Swaps in a nanobody against an SRPBCC family protein

The target was an SRPBCC family protein from Bacteroidota: MEITSGWKDAPGKINDVFNFASDLNNMGILMPEQVINWKADTDTCSFTIKGMTNLSLRLDEIRPNRLIRLVPNGKSPFEFDLVMHFREIGEEQTQIKVELNAELNPMLAMMAKRPLQNLVNIIAEKLSYQKF

The starting nanobody, numbered sequentially rather than by an antibody scheme, was: QLQLQESGPGLVKPSETLSLTCTVSGGSISNIFVYWGWIRQPPGKGLEWIGHIYYDGDTYYNPSLENRVTISVDTSKNQFSLKLSSVTAADTAVYYCARTAVFGMRIDHRGQGTLVTVSS

Predicted complex (target, then binder):
Amino acid sequence: MEITSGWKDAPGKINDVFNFASDLNNMGILMPEQVINWKADTDTCSFTIKGMTNLSLRLDEIRPNRLIRLVPNGKSPFEFDLVMHFREIGEEQTQIKVELNAELNPMLAMMAKRPLQNLVNIIAEKLSYQKF
Amino acid sequence: QLQLQESGPGLVKPSETLSLTCTVSGGSISNIFVYWGWIRQPPGKGLEWIGHIYYDGDTYYNPSLENRVTISVDTSKNQFSLKLSSVTAADTAVYYCARTAVFGMRIDHRGQGTLVTVSS
């Protein structure tokens, strides 16, 4: 199942937008309010979904000014990746897209579609509002 | 501590509408990772799932009940509700409101339950 925010305008230089997003300490700022206890190092992060579970992600792929891919680092409720895409459409005119690809059974896919869509939309919206 | 509390009439006449409210305290109903739902247990029978609602109003109903069920949410009151129309004696049950974690499809909080009797 693929879920995407679609391309969003993130005004700024692509290097600034990408460097902000590639620092996993900054990623915590982009999360919904239910994500707490964010901790990160160079290539991993850990956090708590309030009232539910702890989760850790790791950088799986990074392409400068193009792509950041995060995957589960250890136990996860399902297999997924979280991918941020970047492109430059003009001078200081950057666009970003947040994508989540998940392997879900049909029942879980039906129930999780709206929550996961909201999650990717929140991340993309918050990244688009960052001042660089 | 998150708590769910059912409220509503314990007695409903046949053909009328059963109406219950669940009040959520100790946490916000506006949670992107959960669904708010209703389940029931008729006397001497197993649990039956009625339906769920996401805080934005999107609903999912048990197909066997969907033409009689309406679940609603009021985020300003931190409440969600159940209406079951055209009730019969078969709808007599203990009704529970519940929170379901999306990423496990499990109930992680449930109310104490309220008995609703359908009788003349």

All structures and effects of swaps came from computational prediction, and none was measured.

The first variant combined I32V in CDR1 with F103W in CDR3. Ile32 had rested against target Pro32, Leu119 and Ile122, and Phe103 against target Met52, Pro77, Phe78 and Leu116. In simulations of the complex, the variant was predicted to bind less favorably than the starting design, which remained the incumbent. No reliable pose emerged, and the effects of the smaller valine and bulkier tryptophan could not be separated.

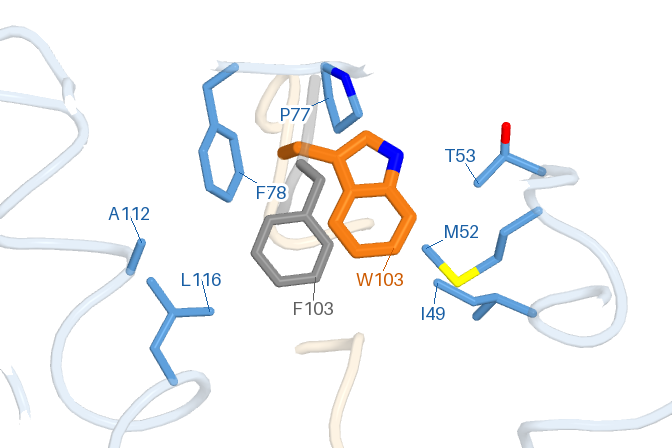
F103W is shown with the old side chain gray, the new one orange, and target residues including Met52, Phe78 and Leu116 blue. Each close-up shows one of several predicted models, with close polar atoms joined by dashes; only those that persist from model to model count as bonds in the text.

F33L replaced a CDR1 ring that touched target Pro32, Gln34, Val35, Ile49 and Met52. According to the model, the swap likely diminished binding. The binder could not be placed with confidence, but leucine plausibly covered this broad, mostly nonpolar patch less well.

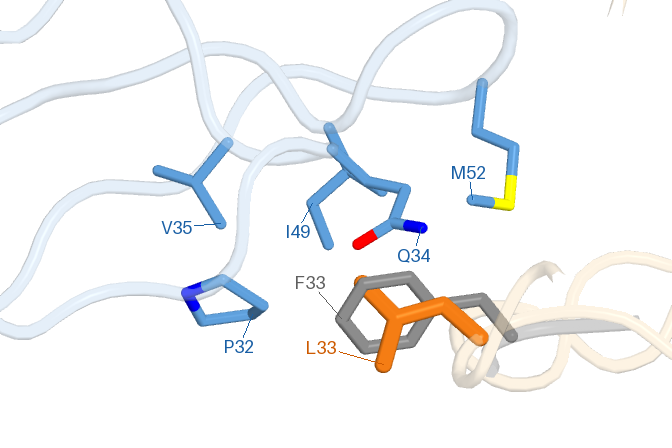
F33L is shown among target Pro32, Gln34, Val35, Ile49 and Met52.

G104S and M105A came together in CDR3. Gly104 had no consistent target contact, while Met105 lay against target Met107, Leu108 and Met111. Relative to the incumbent, the pair made a far better predicted binder, and both swaps were carried forward. Ser104 also lacked a consistent contact, Ala105 kept only target Met111, and Phe103 lost target Met52. Alanine may have relieved crowding, or serine may have restrained the loop, but neither was tested alone.

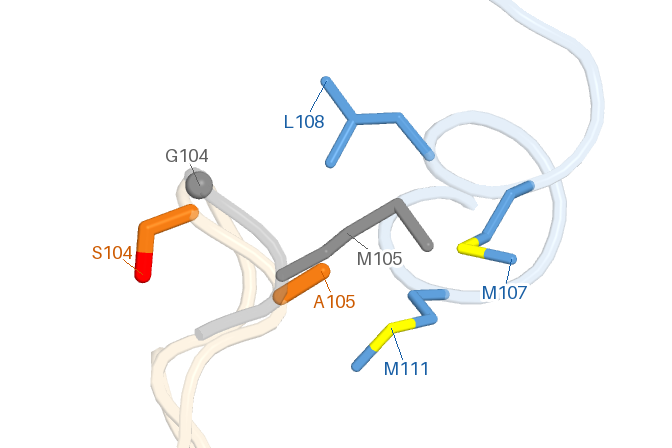
M105A and G104S are shown beside target Met107, Leu108 and Met111.

I32L was paired with A101P in CDR3. Ile32 had touched target Pro32, Leu119 and Ile122, and Ala101 target Met52. The variant's computed binding was less favorable than the incumbent's. Leu32 kept those partners and added target Asn118, and Pro101 still met Met52, but Val102 lost target Ala112. Proline may have bent CDR3 unfavorably, although its effect was not isolated.

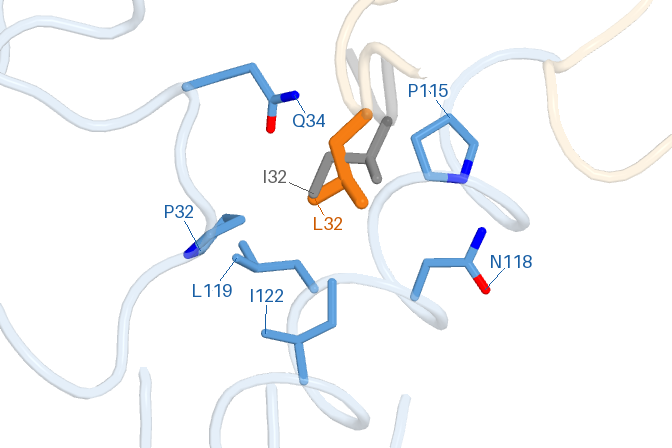
I32L is shown near target Pro32, Asn118, Leu119 and Ile122.

R99Q changed a CDR3 arginine that only grazed target Gly51. The model indicated that binding likely weakened. Gln99 had no lasting target contact, Phe103 regained target Met52, and Tyr35 lost target Pro115. These shifts suggested that the arginine helped position the loops despite its minimal direct contact.

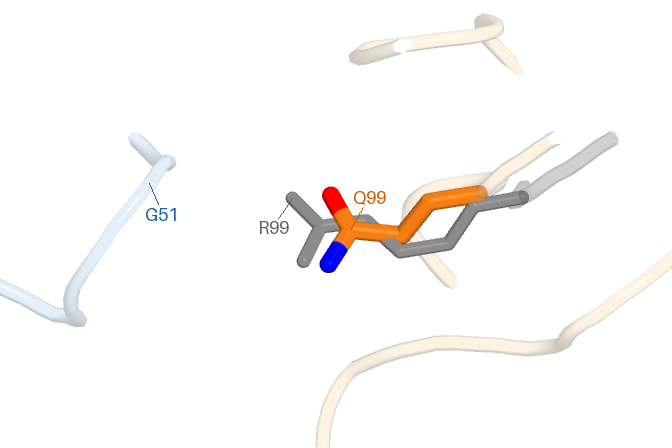
R99Q is shown with target Gly51.

Y54H in CDR2 accompanied F103Y. Tyr54 had lain against target Arg114 and Pro115 and hydrogen-bonded to Asn118, while the incumbent's Phe103 touched target Ile49, Pro77, Phe78 and Leu116. The result was a poorer predicted binder than the incumbent. His54 kept only Pro115, and Tyr103 met target Met52, Thr53 and Pro77. Asp56 gained a hydrogen bond to target Asn118, and Ile32 traded target Ile122 for Asn118. Either the shorter ring at 54 or a hydroxyl in the nonpolar surroundings of 103 could have been responsible.

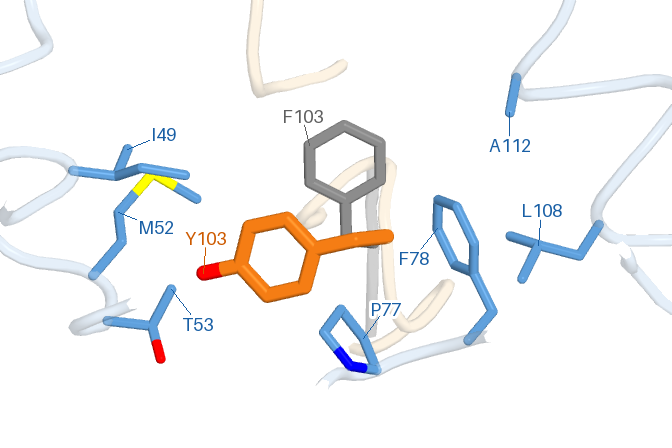
F103Y is shown near target Ile49, Met52, Thr53, Pro77 and Phe78.

D56Y replaced the CDR2 aspartate that formed a salt bridge with target Arg114. In simulations, this variant was predicted to bind far less favorably than the incumbent. Tyr56 leaned on target Asn118 instead, which apparently could not make up for the lost charge pair.

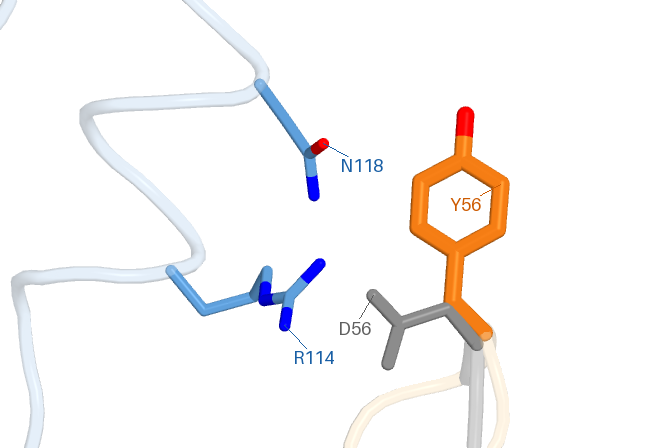
D56Y is shown with target Arg114 and Asn118.

I32Q and F33W changed neighboring CDR1 residues. Ile32 had contacted target Pro32, Leu119 and Ile122, and Phe33 target Pro32, Gln34, Val35, Ile49 and Met52. By the model's account, the pair likely diminished binding greatly. There was no dependable pose to inspect. A polar amide among nonpolar partners and an oversized ring were both possible causes.

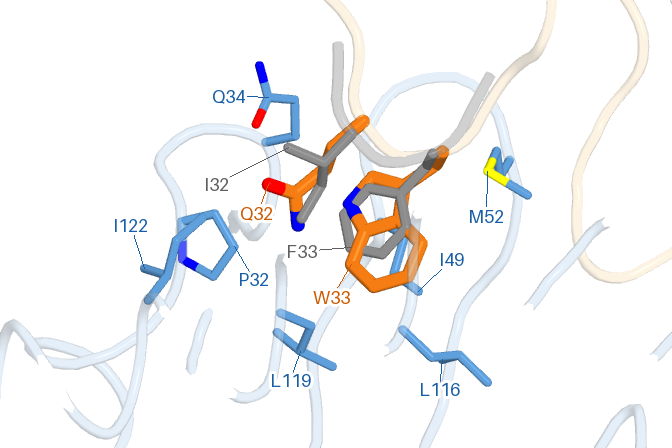
F33W and I32Q are shown near target Pro32, Ile49, Met52, Leu119 and Ile122.

Y35D in CDR1 came with H52Q in CDR2. Tyr35 had touched target Met111 and Pro115 and hydrogen-bonded to the Met111 backbone, while His52 only brushed Met111. Against the incumbent, the swaps made a poorer predicted binder. Asp35 kept only Pro115, whereas Gln52 touched Met111 and hydrogen-bonded to the backbone of target Met110 and Met111. Nearby contacts shifted too, with target Leu119 passing from Ile32 to Phe33. The cost of placing a charge against a nonpolar surface may have outweighed the new hydrogen bonds.

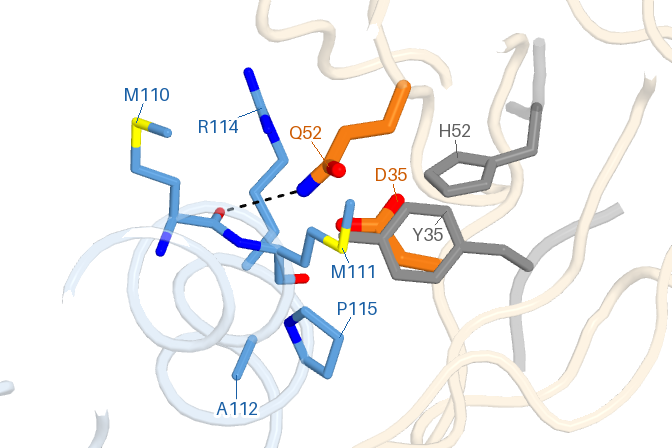
Y35D and H52Q are shown near target Met110, Met111 and Pro115.

S30I altered a CDR1 serine in marginal contact with target Gln34. The variant was predicted to bind about as favorably as the incumbent and was not kept. Ile30 made a backbone hydrogen bond with Gln34, but its side chain found no packing partner, which probably explained the indifference.

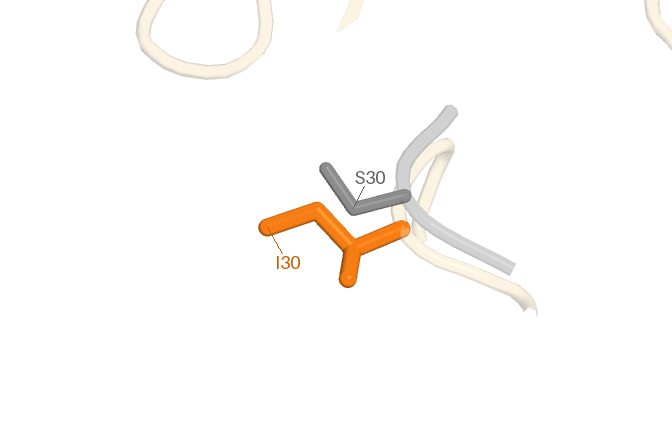
S30I is shown with no target residue close enough to draw.

Y35R was combined with F103I. Tyr35 had engaged target Met111 and Pro115, and Phe103 target Ile49, Pro77, Phe78 and Leu116. The model suggested that binding likely fell sharply, and it gave no trustworthy pose. A long, charged side chain at 35, the loss of the ring at 103, or both could have disrupted nonpolar packing.

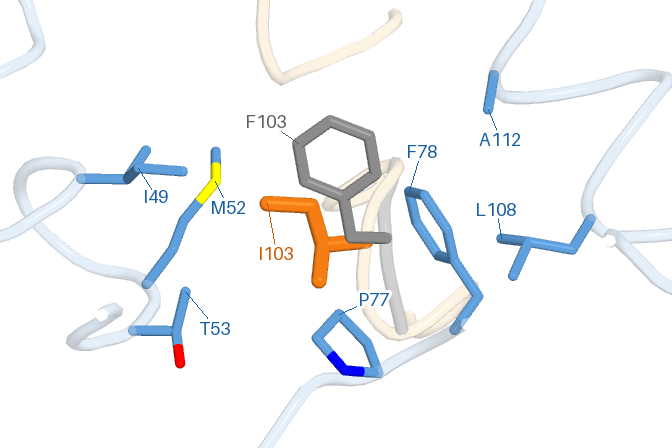
F103I is shown near target Ile49, Met52, Pro77 and Phe78.

Y54Q removed the tyrosine that lay on target Arg114 and Pro115 and hydrogen-bonded to Asn118. Relative to the incumbent, this single swap made a far poorer predicted binder. Its placement was too uncertain to assign contacts. Glutamine can also form hydrogen bonds, so the ring's flat surface and reach were probably what it failed to replace.

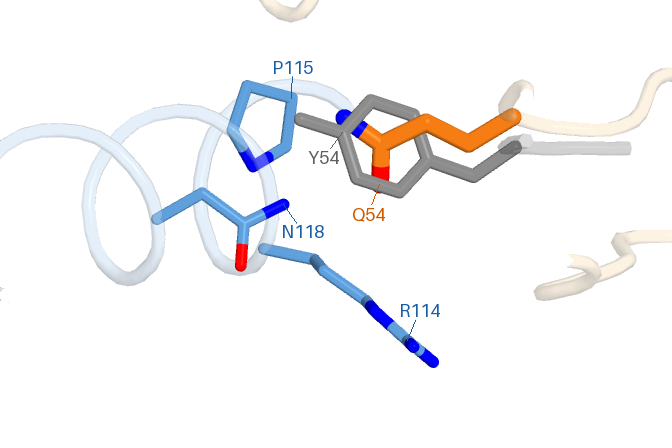
Y54Q is shown with target Arg114, Pro115 and Asn118.

I32L returned alongside F103M. Ile32 had met target Pro32, Leu119 and Ile122, and Phe103 target Ile49, Pro77, Phe78 and Leu116. In simulations of the complex, predicted binding was less favorable than for the incumbent. Leu32 again added target Asn118, while Met103 held only Pro77 and Phe78. The lost contacts suggested that flexible methionine filled this site less well than a ring, though the pairing left the cause open.

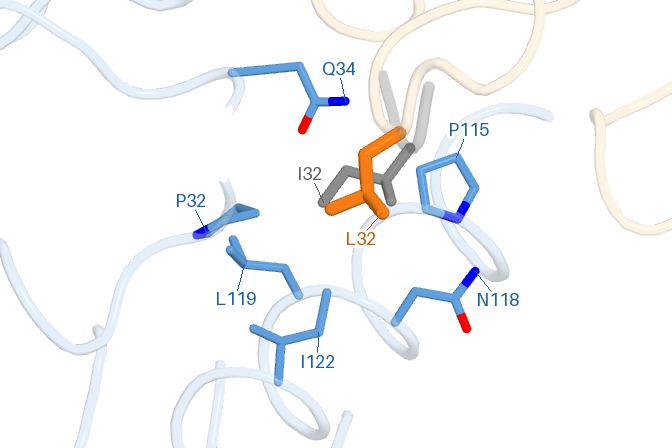
I32L is shown beside target Pro32, Asn118, Leu119 and Ile122.

Y35T shortened the CDR1 residue that touched target Met111 and Pro115 and hydrogen-bonded to the Met111 backbone. According to the model, it likely enhanced binding greatly, and the variant became the incumbent. Thr35 kept only Pro115, but framework Trp49 now reached target Met107 and Met111. Phe33 took over target Leu119 from Ile32, and Asn31 lost target Gln34. A small, neutral residue may have let the target helix settle against the framework, without the charge that aspartate or arginine had brought.

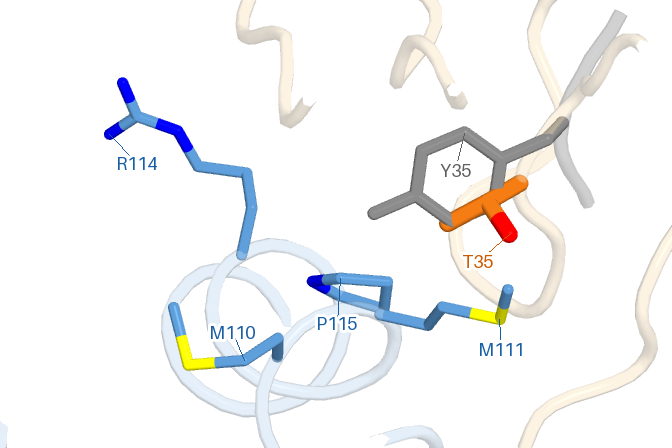
Y35T is shown with target Met110, Met111, Arg114 and Pro115.

F33L was tried on this new incumbent, where Phe33 touched target Pro32, Gln34, Val35, Ile49, Met52 and Leu119. The swap again made a poorer predicted binder. Leu33 retained only Met52 and Leu119, and binder Val34 lost target Met52. This supported the inference that the phenyl ring was needed to span the patch.

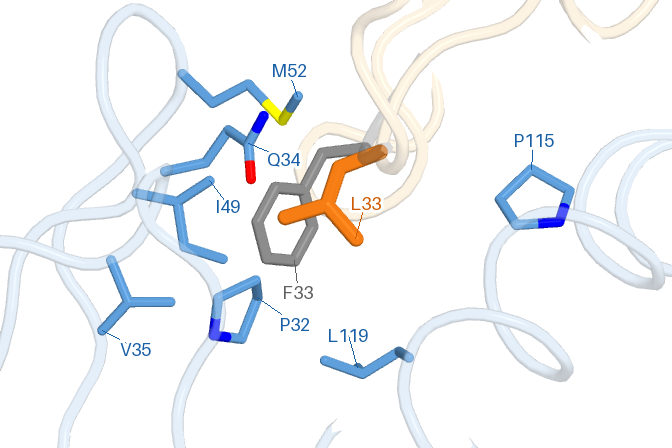
F33L is shown near target Pro32, Val35, Ile49, Met52 and Leu119.

T100V changed a CDR3 threonine resting on target Met111. From the simulations, the variant was expected to bind about as favorably as the incumbent and was not carried forward. The similarly shaped valine kept that contact, suggesting that the hydroxyl mattered little.

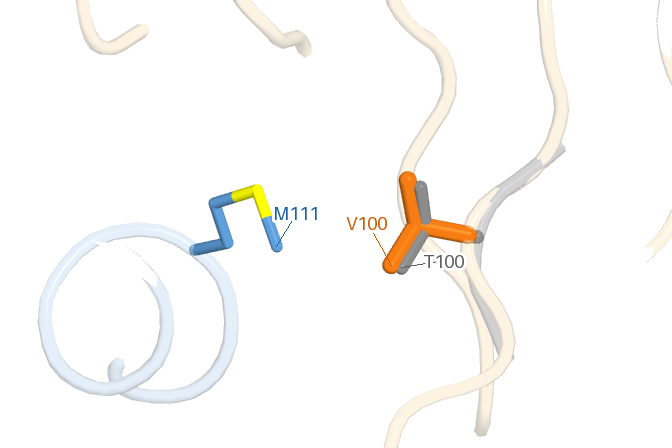
T100V is shown with target Met111.

I32L was next paired with Y60R in CDR2. Ile32 by then touched only target Pro32, and Tyr60 lay against target Met110. The model indicated that the pair likely enhanced binding, and both swaps were kept. Leu32 touched target Pro32 and Ile122 and made a backbone hydrogen bond with Gln34, while Arg60 stayed on Met110. Asn31 gained a hydrogen bond to target Gln34, and Trp49 and His52 reached target Met110. Tyr55 lost a hydrogen bond to target Asn118, and Ala101 lost target Met52. Better seating of CDR1 may have helped, but I32L had also appeared in two poorer variants, and neither swap was tested alone.

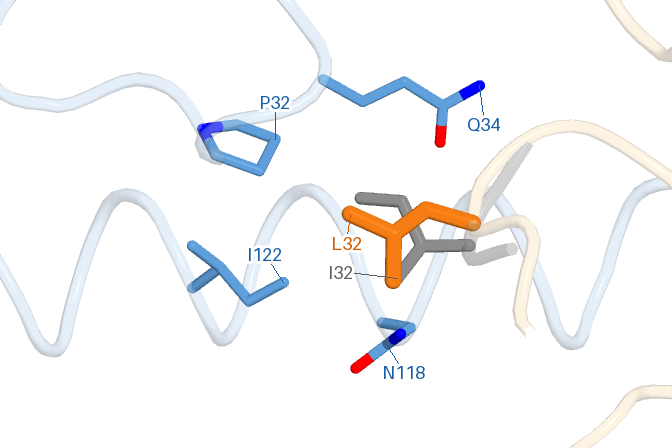
I32L is shown with target Pro32, Gln34, Asn118 and Ile122.

The best design overall carried I32L, Y35T, Y60R, G104S and M105A. It had a confidently modelled interface and was predicted to bind far better than the start. Its sequence was: QLQLQESGPGLVKPSETLSLTCTVSGGSISNLFVTWGWIRQPPGKGLEWIGHIYYDGDTRYNPSLENRVTISVDTSKNQFSLKLSSVTAADTAVYYCARTAVFSARIDHRGQGTLVTVSS

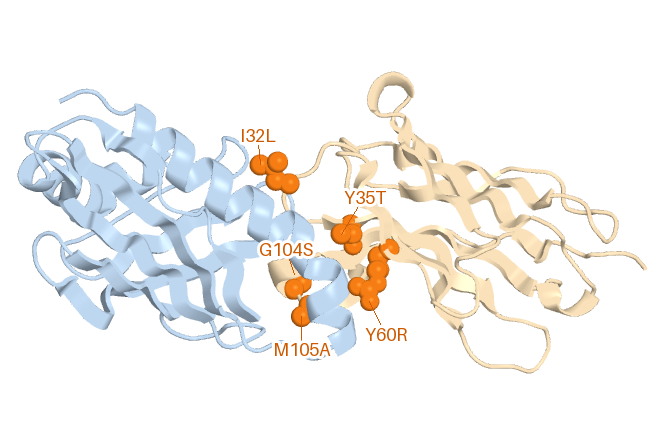
The whole final complex is shown with the target pale blue, the binder pale orange, and side chains that differ from the start as orange spheres.

The predictions favored a largely nonpolar interface built around three binder rings. Phe33 spanned the target patch around Pro32, Val35, Ile49 and Met52. Phe103 ended among target Ile49, Leu55, Phe78, Phe80, Leu116 and Leu119. Tyr54 lay on target Arg114 and Pro115 and hydrogen-bonded to Asn118, while nearby Asp56 supplied a negative charge for Arg114. Every variant that replaced one of these four residues fared worse, although Phe103 was never changed alone.

Facing the target helix around Leu108, Met111 and Pro115, the predictions favored small, neutral side chains: threonine at binder position 35, and alanine at 105 together with serine at 104. They accepted isoleucine at 32 and preferred leucine there when it came with Arg60, while the swaps at 30 and 100 made little difference. They disfavored glutamine in place of Arg99 and, on the evidence of paired swaps only, a charge at 35, glutamine at 32 or proline at 101. Extra contacts alone were a poor guide, since both large predicted gains came as an edited side chain shrank and gave up some of its own.